Tuning a minibinder against a Nocardia recombinase protein

The target is a resolvase/invertase-type recombinase catalytic domain-containing protein from Nocardia: MAEIALGYIRLDQSGSDHAGEERAIRALAERRGYREPEVLVVDRDALMPTLLLVQTIRRVGASVVIAPTREHIWTARRGLTEEVTVIVVAPEQVWERGHRWAPFGSSESGVGS

The starting design is a 74-residue minibinder: SSKEKRRELIRGAKILKKTAEKDMPKAIKLFLKLLKKLGFDKYFKPGESEKALKALLLEFFEEYADMPEDEEEQ

Here is the predicted structure of the unmutated complex.
């Protein structure tokens, strides 16, 4: 069956209106044939956003996370790719599950597909 | 309270980052203790791999280790 995608938006990265970001996530999901995604929106006051995201991935059974830009997932990227493929919309980039990131403490300019 | 938990997370991140520089397995164990103390252990599945826990710890450092403990900005 179609893979399950989870949309992910951090409010501290999206400004005051995230409706356009949600539309872009859903458009990408439709284009790639994913089931219509639930979108997790994380408050700027969230304490452990990567834990919440991983827990949500497991709860919904997602195999893909779609975020609007790299900034939304960058601090979570290592934990995310242990669990799922990560896609950002603008510019469109993909990091497959199992992606090897540069070692911690170095500048990471990783380019997905 | 959320403010108290945030301070503990920031303080913990700074201590654990120093610990991890010398002994990563110890830092992972202490990270789990911190998360259990603060009630975040409900987000783990039984038998989380050390690799998964290390990935979470490194992201924890990026999120919190450079933040001021008494956060009044923003």
């Amino acid at each position: 069956m179609a893979e399950i995608a989870l949309g992910y938006i951090r409010l501290d990265q999206s400004g005051s209106d995230h409706a356009g970001e949600e539309r872009a996530i859903r458009a990408l999901a439709e284009r790639r044939g994913y089931r219509e995604p639930e979108v997790l929106v994380v408050d700027r006051d969230a304490l452990m956003p990567t834990l919440l995201l991983v827990q949500t991935i497991r709860r919904v059974g997602a195999s893909v996370v779609i975020a609007p830009t790299r900034e939304h997932i960058w601090t979570a990227r290592r934990g995310l790719t242990e669990e799922v493929t990560v896609i950002v919309v603008a510019p469109e980039q993909v990091w497959e599950r199992g992606h090897r990131w540069a070692p911690f403490g170095s500048s990471e300019s990783g380019v997905g597909s | 309270s959320s403010k108290e938990k945030r301070r503990e997370l920031i303080r913990g991140a700074k201590i654990l980052k120093k610990t991890a520089e010398k002994d990563m397995p110890k830092a992972i164990k202490l990270f789990l203790k911190l998360l259990k103390k603060l009630g975040f252990d409900k987000y783990f599945k039984p038998g989380e791999s050390e690799k998964a826990l290390k990935a979470l710890l490194l992201e924890f450092f990026e999120e919190y280790a450079d933040m001021p403990e008494d956060e009044e900005e923003q």

The site combines a hydrophobic patch on the target (L47, M48, L51) with a stretch from T75 to E83, joined by R10, R58 and F104. The binder meets it mainly through helix 1, helix 3 and the loop leading into helix 3. Every structure and binding verdict here is computed, not measured.

Each candidate makes one swap in the reference, the best design so far, which at first is the starting design. Swaps always refer to the binder.

1. Problem: E62, in helix 3, forms salt bridges with target R77 and R78. Is the E62Y variant worse at binding than the reference? Solution: No, they're predicted to be comparable, and the reference stays. The tyrosine rests against target T75 instead, so the bridges seem either dispensable or offset by the new contact.

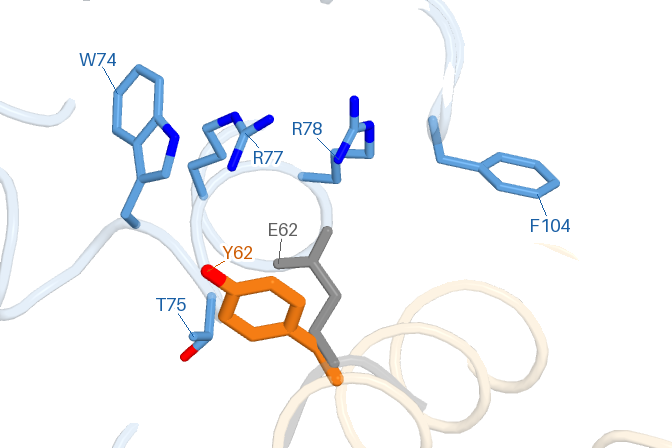
E62Y, with the old side chain in gray, the new one in orange, and target T75, R77 and R78 among the residues in blue. Throughout, dashed lines are the polar contacts of just the one model drawn; a bond that most other predictions lack is treated as absent in the text.

2. Problem: F60, in helix 3, lies against target M48. Is the binder improved by F60R? Solution: It appears not; predicted binding worsens sharply. The variant cannot be placed reliably on the target, so its contacts are unknown. A charged group is probably a poor substitute for an aromatic ring at this hydrophobic patch.

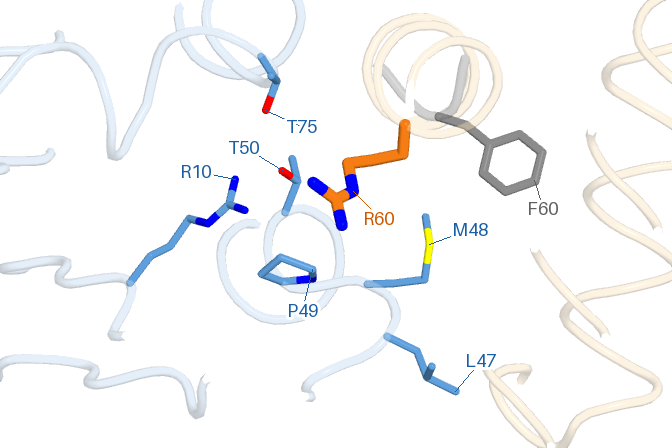
F60R beside target L47, M48 and P49.

3. Problem: A52, in helix 3, makes no consistent contact with the target. Does A52M lose or gain affinity? Solution: It gains a great deal of predicted affinity and becomes the reference. The methionine reaches target G79, E82 and E83, likely filling space that alanine leaves empty. Binder Y43 also meets target L52, and binder E59 gains a hydrogen bond to the backbone of target G79.

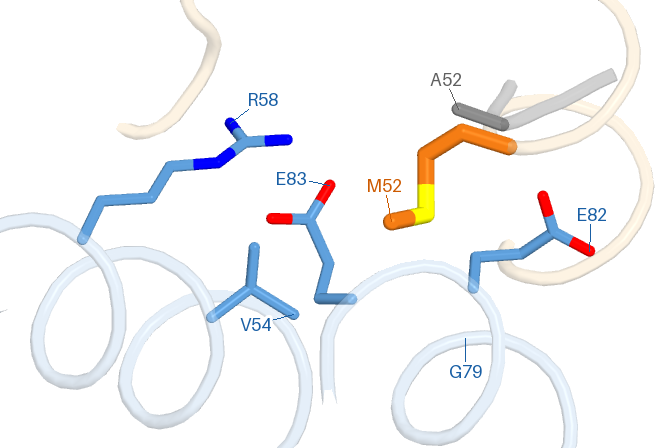
A52M with target G79, E82 and E83.

4. Problem: Loop residue K45 leans on target R58, although both are positive. Is K45Y worth making? Solution: Probably not; binding is predicted to fall. The tyrosine finds no lasting partner, and binder E48 now sits near the like charge of target E83. The lysine's contact may be worth more than its repulsion costs.

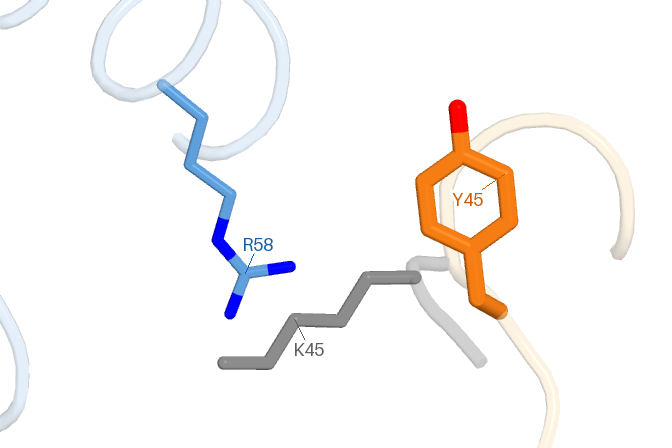
K45Y next to target R58.

5. Problem: L9, in helix 1, touches target L47 and M48. Is L9Y something I'd regret ordering? Solution: Probably; modelled binding gets worse. The tyrosine keeps L47 but loses M48, and binder R6 and F40 both lose touch with L47. The larger, more polar ring seems to unsettle this cluster.

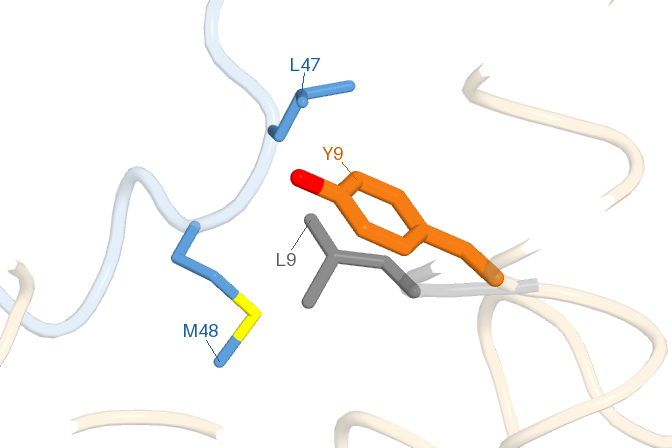
L9Y alongside target L47 and M48.

6. Problem: E63, in helix 3, forms a salt bridge with target R10 and a hydrogen bond to T75, but lies near the target's negative D12. Would E63K be a gain or a loss? Solution: A predicted loss. The lysine touches target P49 but brings a positive charge close to R10, a likely source of the penalty. Binder L58 also loses contact with target R78.

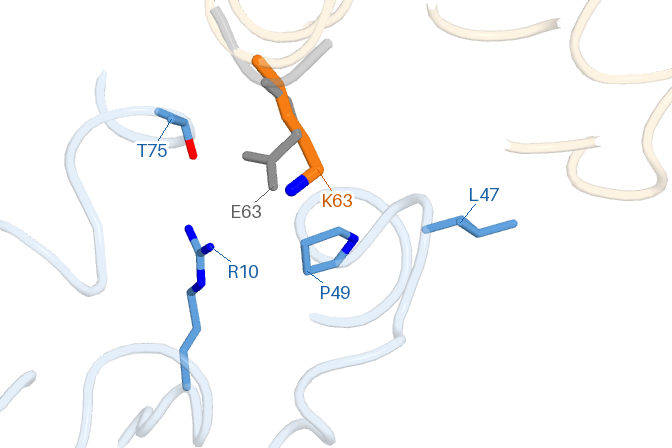
E63K with target R10, P49 and T75.

7. Problem: Loop residue E48 makes a salt bridge with target R58. Does E48R bind worse than the reference? Solution: Yes, far worse in the prediction. An attractive pair becomes two neighboring arginines, which presumably repel. Binder K45 also parts from R58, and binder Y64 no longer nestles against target L47.

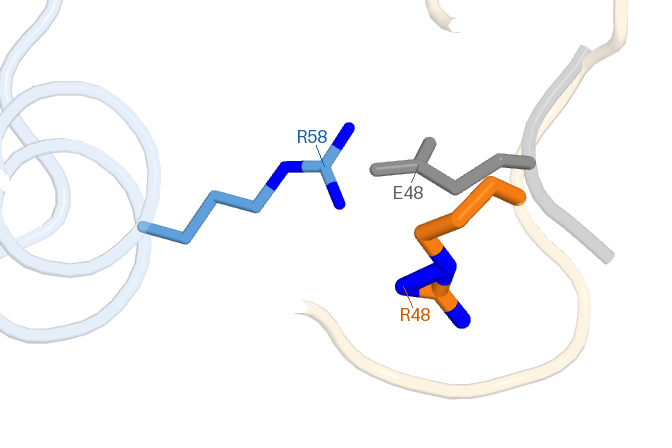
E48R beside target R58.

8. Problem: K17, in helix 1, rests on target F104. Does K17Y improve the binder? Solution: It appears not; predicted binding hardly changes. The tyrosine rests on F104 too, and its ring apparently offers no more than the lysine's hydrocarbon stem.

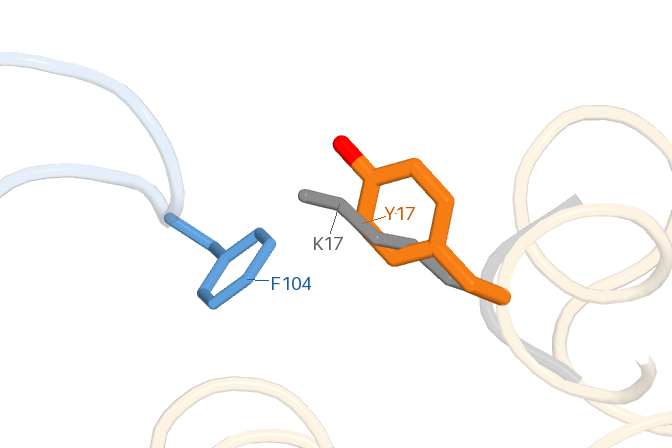
K17Y next to target F104.

9. Problem: K51, in helix 3, lies against target E82 and forms a salt bridge with it. Does K51N lose or gain affinity? Solution: Neither, by the prediction. The asparagine only grazes E82. The bridge may contribute little, as is common when water competes for both charges.

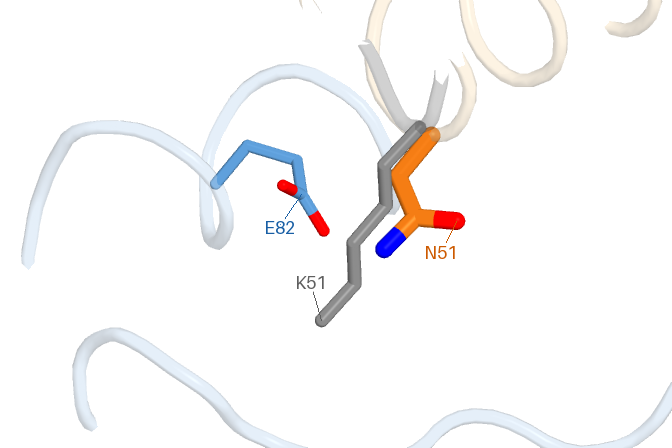
K51N with target E82.

10. Problem: M52 fits against target G79, E82 and E83. Is M52N worth a try? Solution: Probably not; binding is predicted to fall steeply. The asparagine merely brushes target R58, E82 and E83. Taken with the alanine result, this suggests that the position needs a long, nonpolar side chain to reach the target's helix.

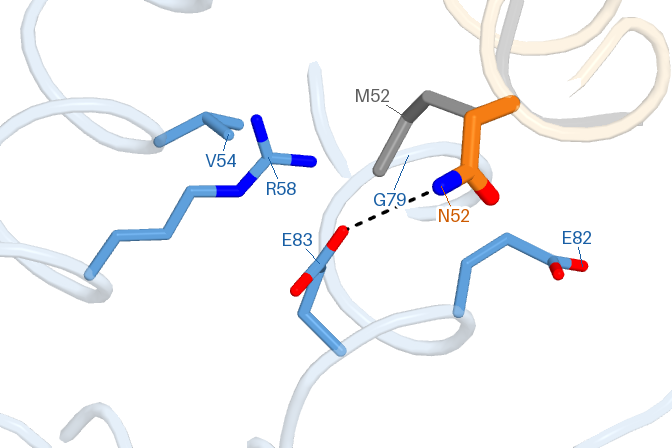
M52N among target R58, G79, E82 and E83.

11. Problem: Loop residue F40 covers target L47 and M48. Would I regret ordering F40P? Solution: Probably; computed binding gets much worse. No trustworthy bound arrangement emerges, so contacts cannot settle why. Proline removes the aromatic surface and restricts the backbone, and either could be responsible.

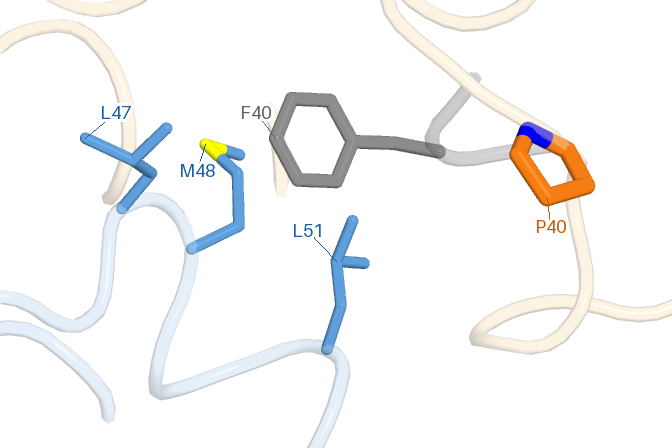
F40P overlaid on the earlier design's pose, with target L47, M48 and L51.

12. Problem: Y64, in helix 3, touches target L47 and hydrogen-bonds to its backbone. Would Y64F be a gain or a loss? Solution: Neither one is predicted. Without the hydroxyl the bond disappears, and the ring settles against target M48. Aromatic contact with the patch seems to be enough.

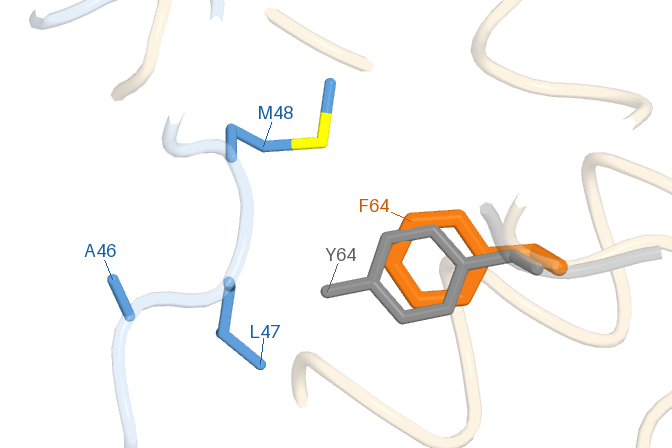
Y64F alongside target A46, L47 and M48.

13. Problem: E63 pairs with target R10 and bonds to T75, with the target's D12 nearby. Is the E63L variant worse than the reference? Solution: No, it's predicted to be better, and A52M/E63L becomes the reference. The leucine sits against T75, while binder E59 shifts from target R78 and G79 toward T50. A neutral side chain plausibly avoids both repulsions seen here, glutamate's with D12 and lysine's with R10.

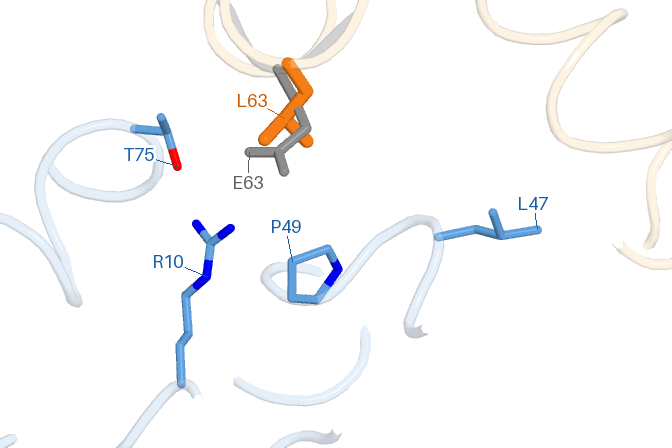
E63L with target R10, P49 and T75.

14. Problem: K51 still holds its salt bridge to target E82. Is the binder improved by K51H? Solution: It appears not; modelled binding stays level. The histidine scarcely reaches E82, although binder M52 picks up contact there. As with asparagine, the bridge looks optional.

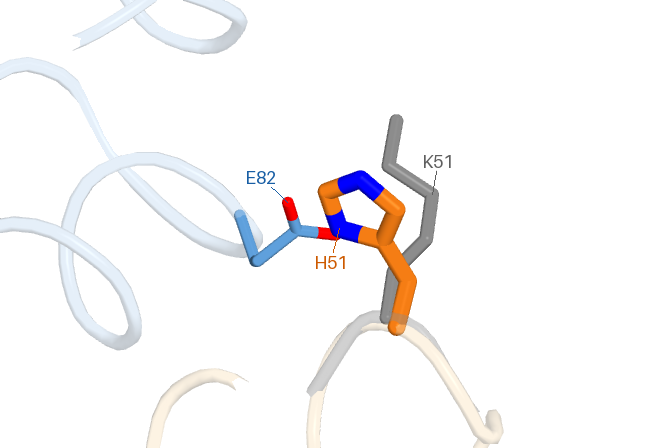
K51H beside target E82.

15. Problem: E59, in helix 3, now touches and hydrogen-bonds to target T50 and T75. Does E59D lose or gain affinity? Solution: It gains predicted affinity, making A52M/E59D/E63L the reference. The aspartate tucks against target T75, A76 and R78, hydrogen-bonds to the backbone of R78 and G79, and forms a salt bridge with R78. Binder M52 also gains contact with target V54 and E82. With the charge unchanged, the shorter side chain probably just fits better.

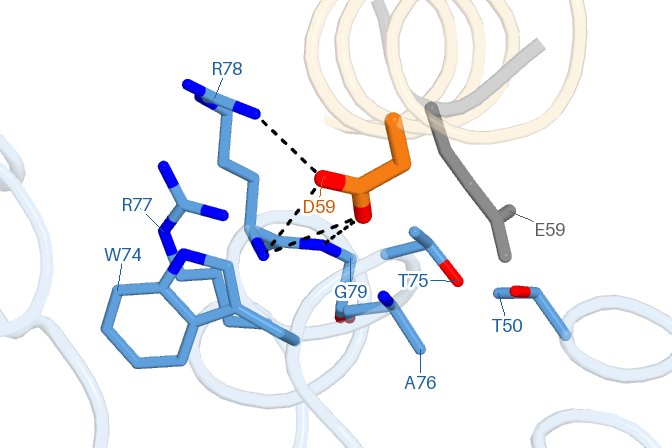
E59D among target T50, T75, A76, R78 and G79.

16. Problem: S2, in helix 1, only skims target D45 and L47. Is S2K worth it? Solution: Not for binding; no change is expected. The lysine reaches both residues and forms a salt bridge with D45. Pinning a flexible side chain near the chain's end may cost as much as those contacts return.

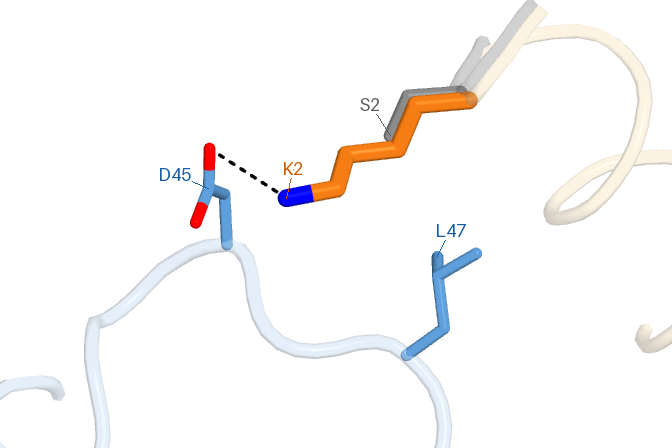
S2K with target D45 and L47.

17. Problem: K17 still lies on target F104. Is K17R an order I'd regret? Solution: Not really; predicted binding is about the same, and the reference stays. Arginine keeps the contact, as tyrosine does, suggesting that various large side chains can serve here.

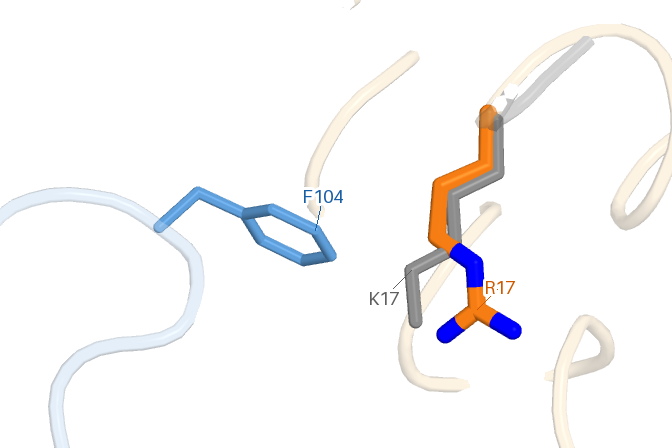
K17R next to target F104.

18. Problem: D59 contacts target T75 and A76, bonds to the backbone of R78 and G79, and pairs with the charge of R78. Would D59S be a gain or a loss? Solution: Neither, as computed, so aspartate stays. The serine hydrogen-bonds to target T50 and the backbone of T75 instead. Aspartate's advantage over glutamate therefore seems to lie in being compact, with the salt bridge replaceable.

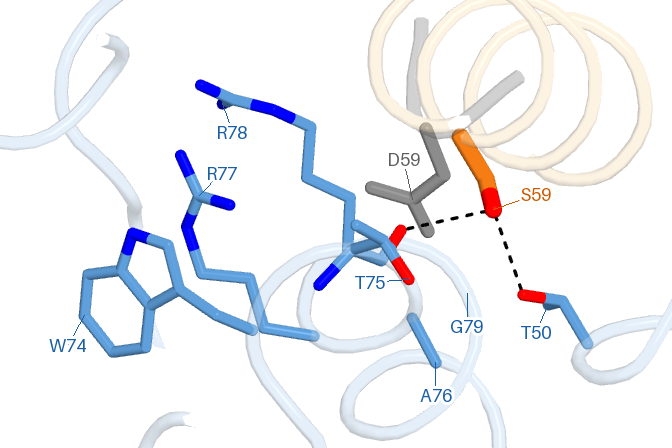
D59S among target T50, T75, R78 and G79.

19. Problem: E62 bridges to target R77 and R78 and also touches F104. Does E62M bind worse than the reference? Solution: No, the predictions are comparable, and the swap is not kept. The methionine contacts target T75 and F104. The glutamate's bridges vanish, as does the one from binder D59 to R78, again suggesting that charge pairing with these arginines is not essential.

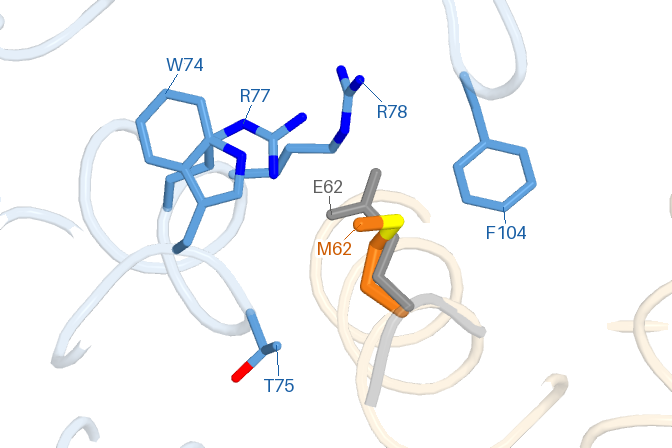
E62M with target T75, R77, R78 and F104.

The best design in the series is A52M/E59D/E63L, which has a confidently modelled interface and is predicted to bind far better than the start: SSKEKRRELIRGAKILKKTAEKDMPKAIKLFLKLLKKLGFDKYFKPGESEKMLKALLLDFFELYADMPEDEEEQ

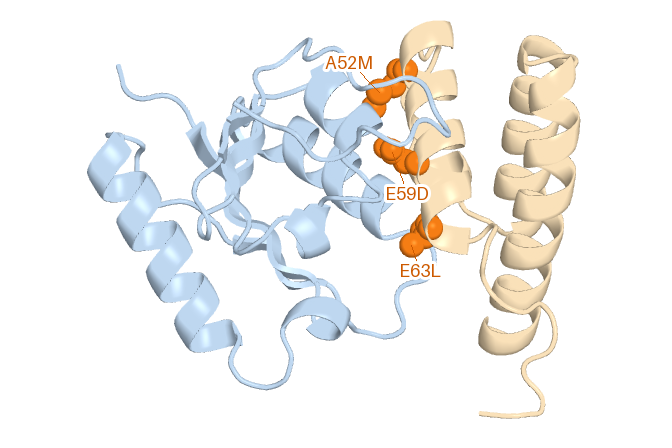
The whole final complex, with the target in pale blue, the binder in pale orange and the A52M/E59D/E63L side chains as orange spheres.

So what does this target want from a binder? Along helix 3, the predictions favor a long, nonpolar side chain at 52 to reach target V54, G79, E82 and E83. They favor a short hydrogen-bonding residue at 59, aspartate or serine, and leucine over glutamate or lysine at 63.

At the target's L47 and M48, they favor keeping binder L9, F40 and F60, with either tyrosine or phenylalanine at 64. Opposite target R58, they favor an acid at binder position 48, with K45 left alongside. Binder positions 2, 17, 51 and 62 tolerate the swaps tried, even those that add or remove salt bridges.

The changes to avoid, on these predictions, are a positive charge at binder position 48, 60 or 63, tyrosine at 9 or 45, proline at 40, and a short side chain at 52.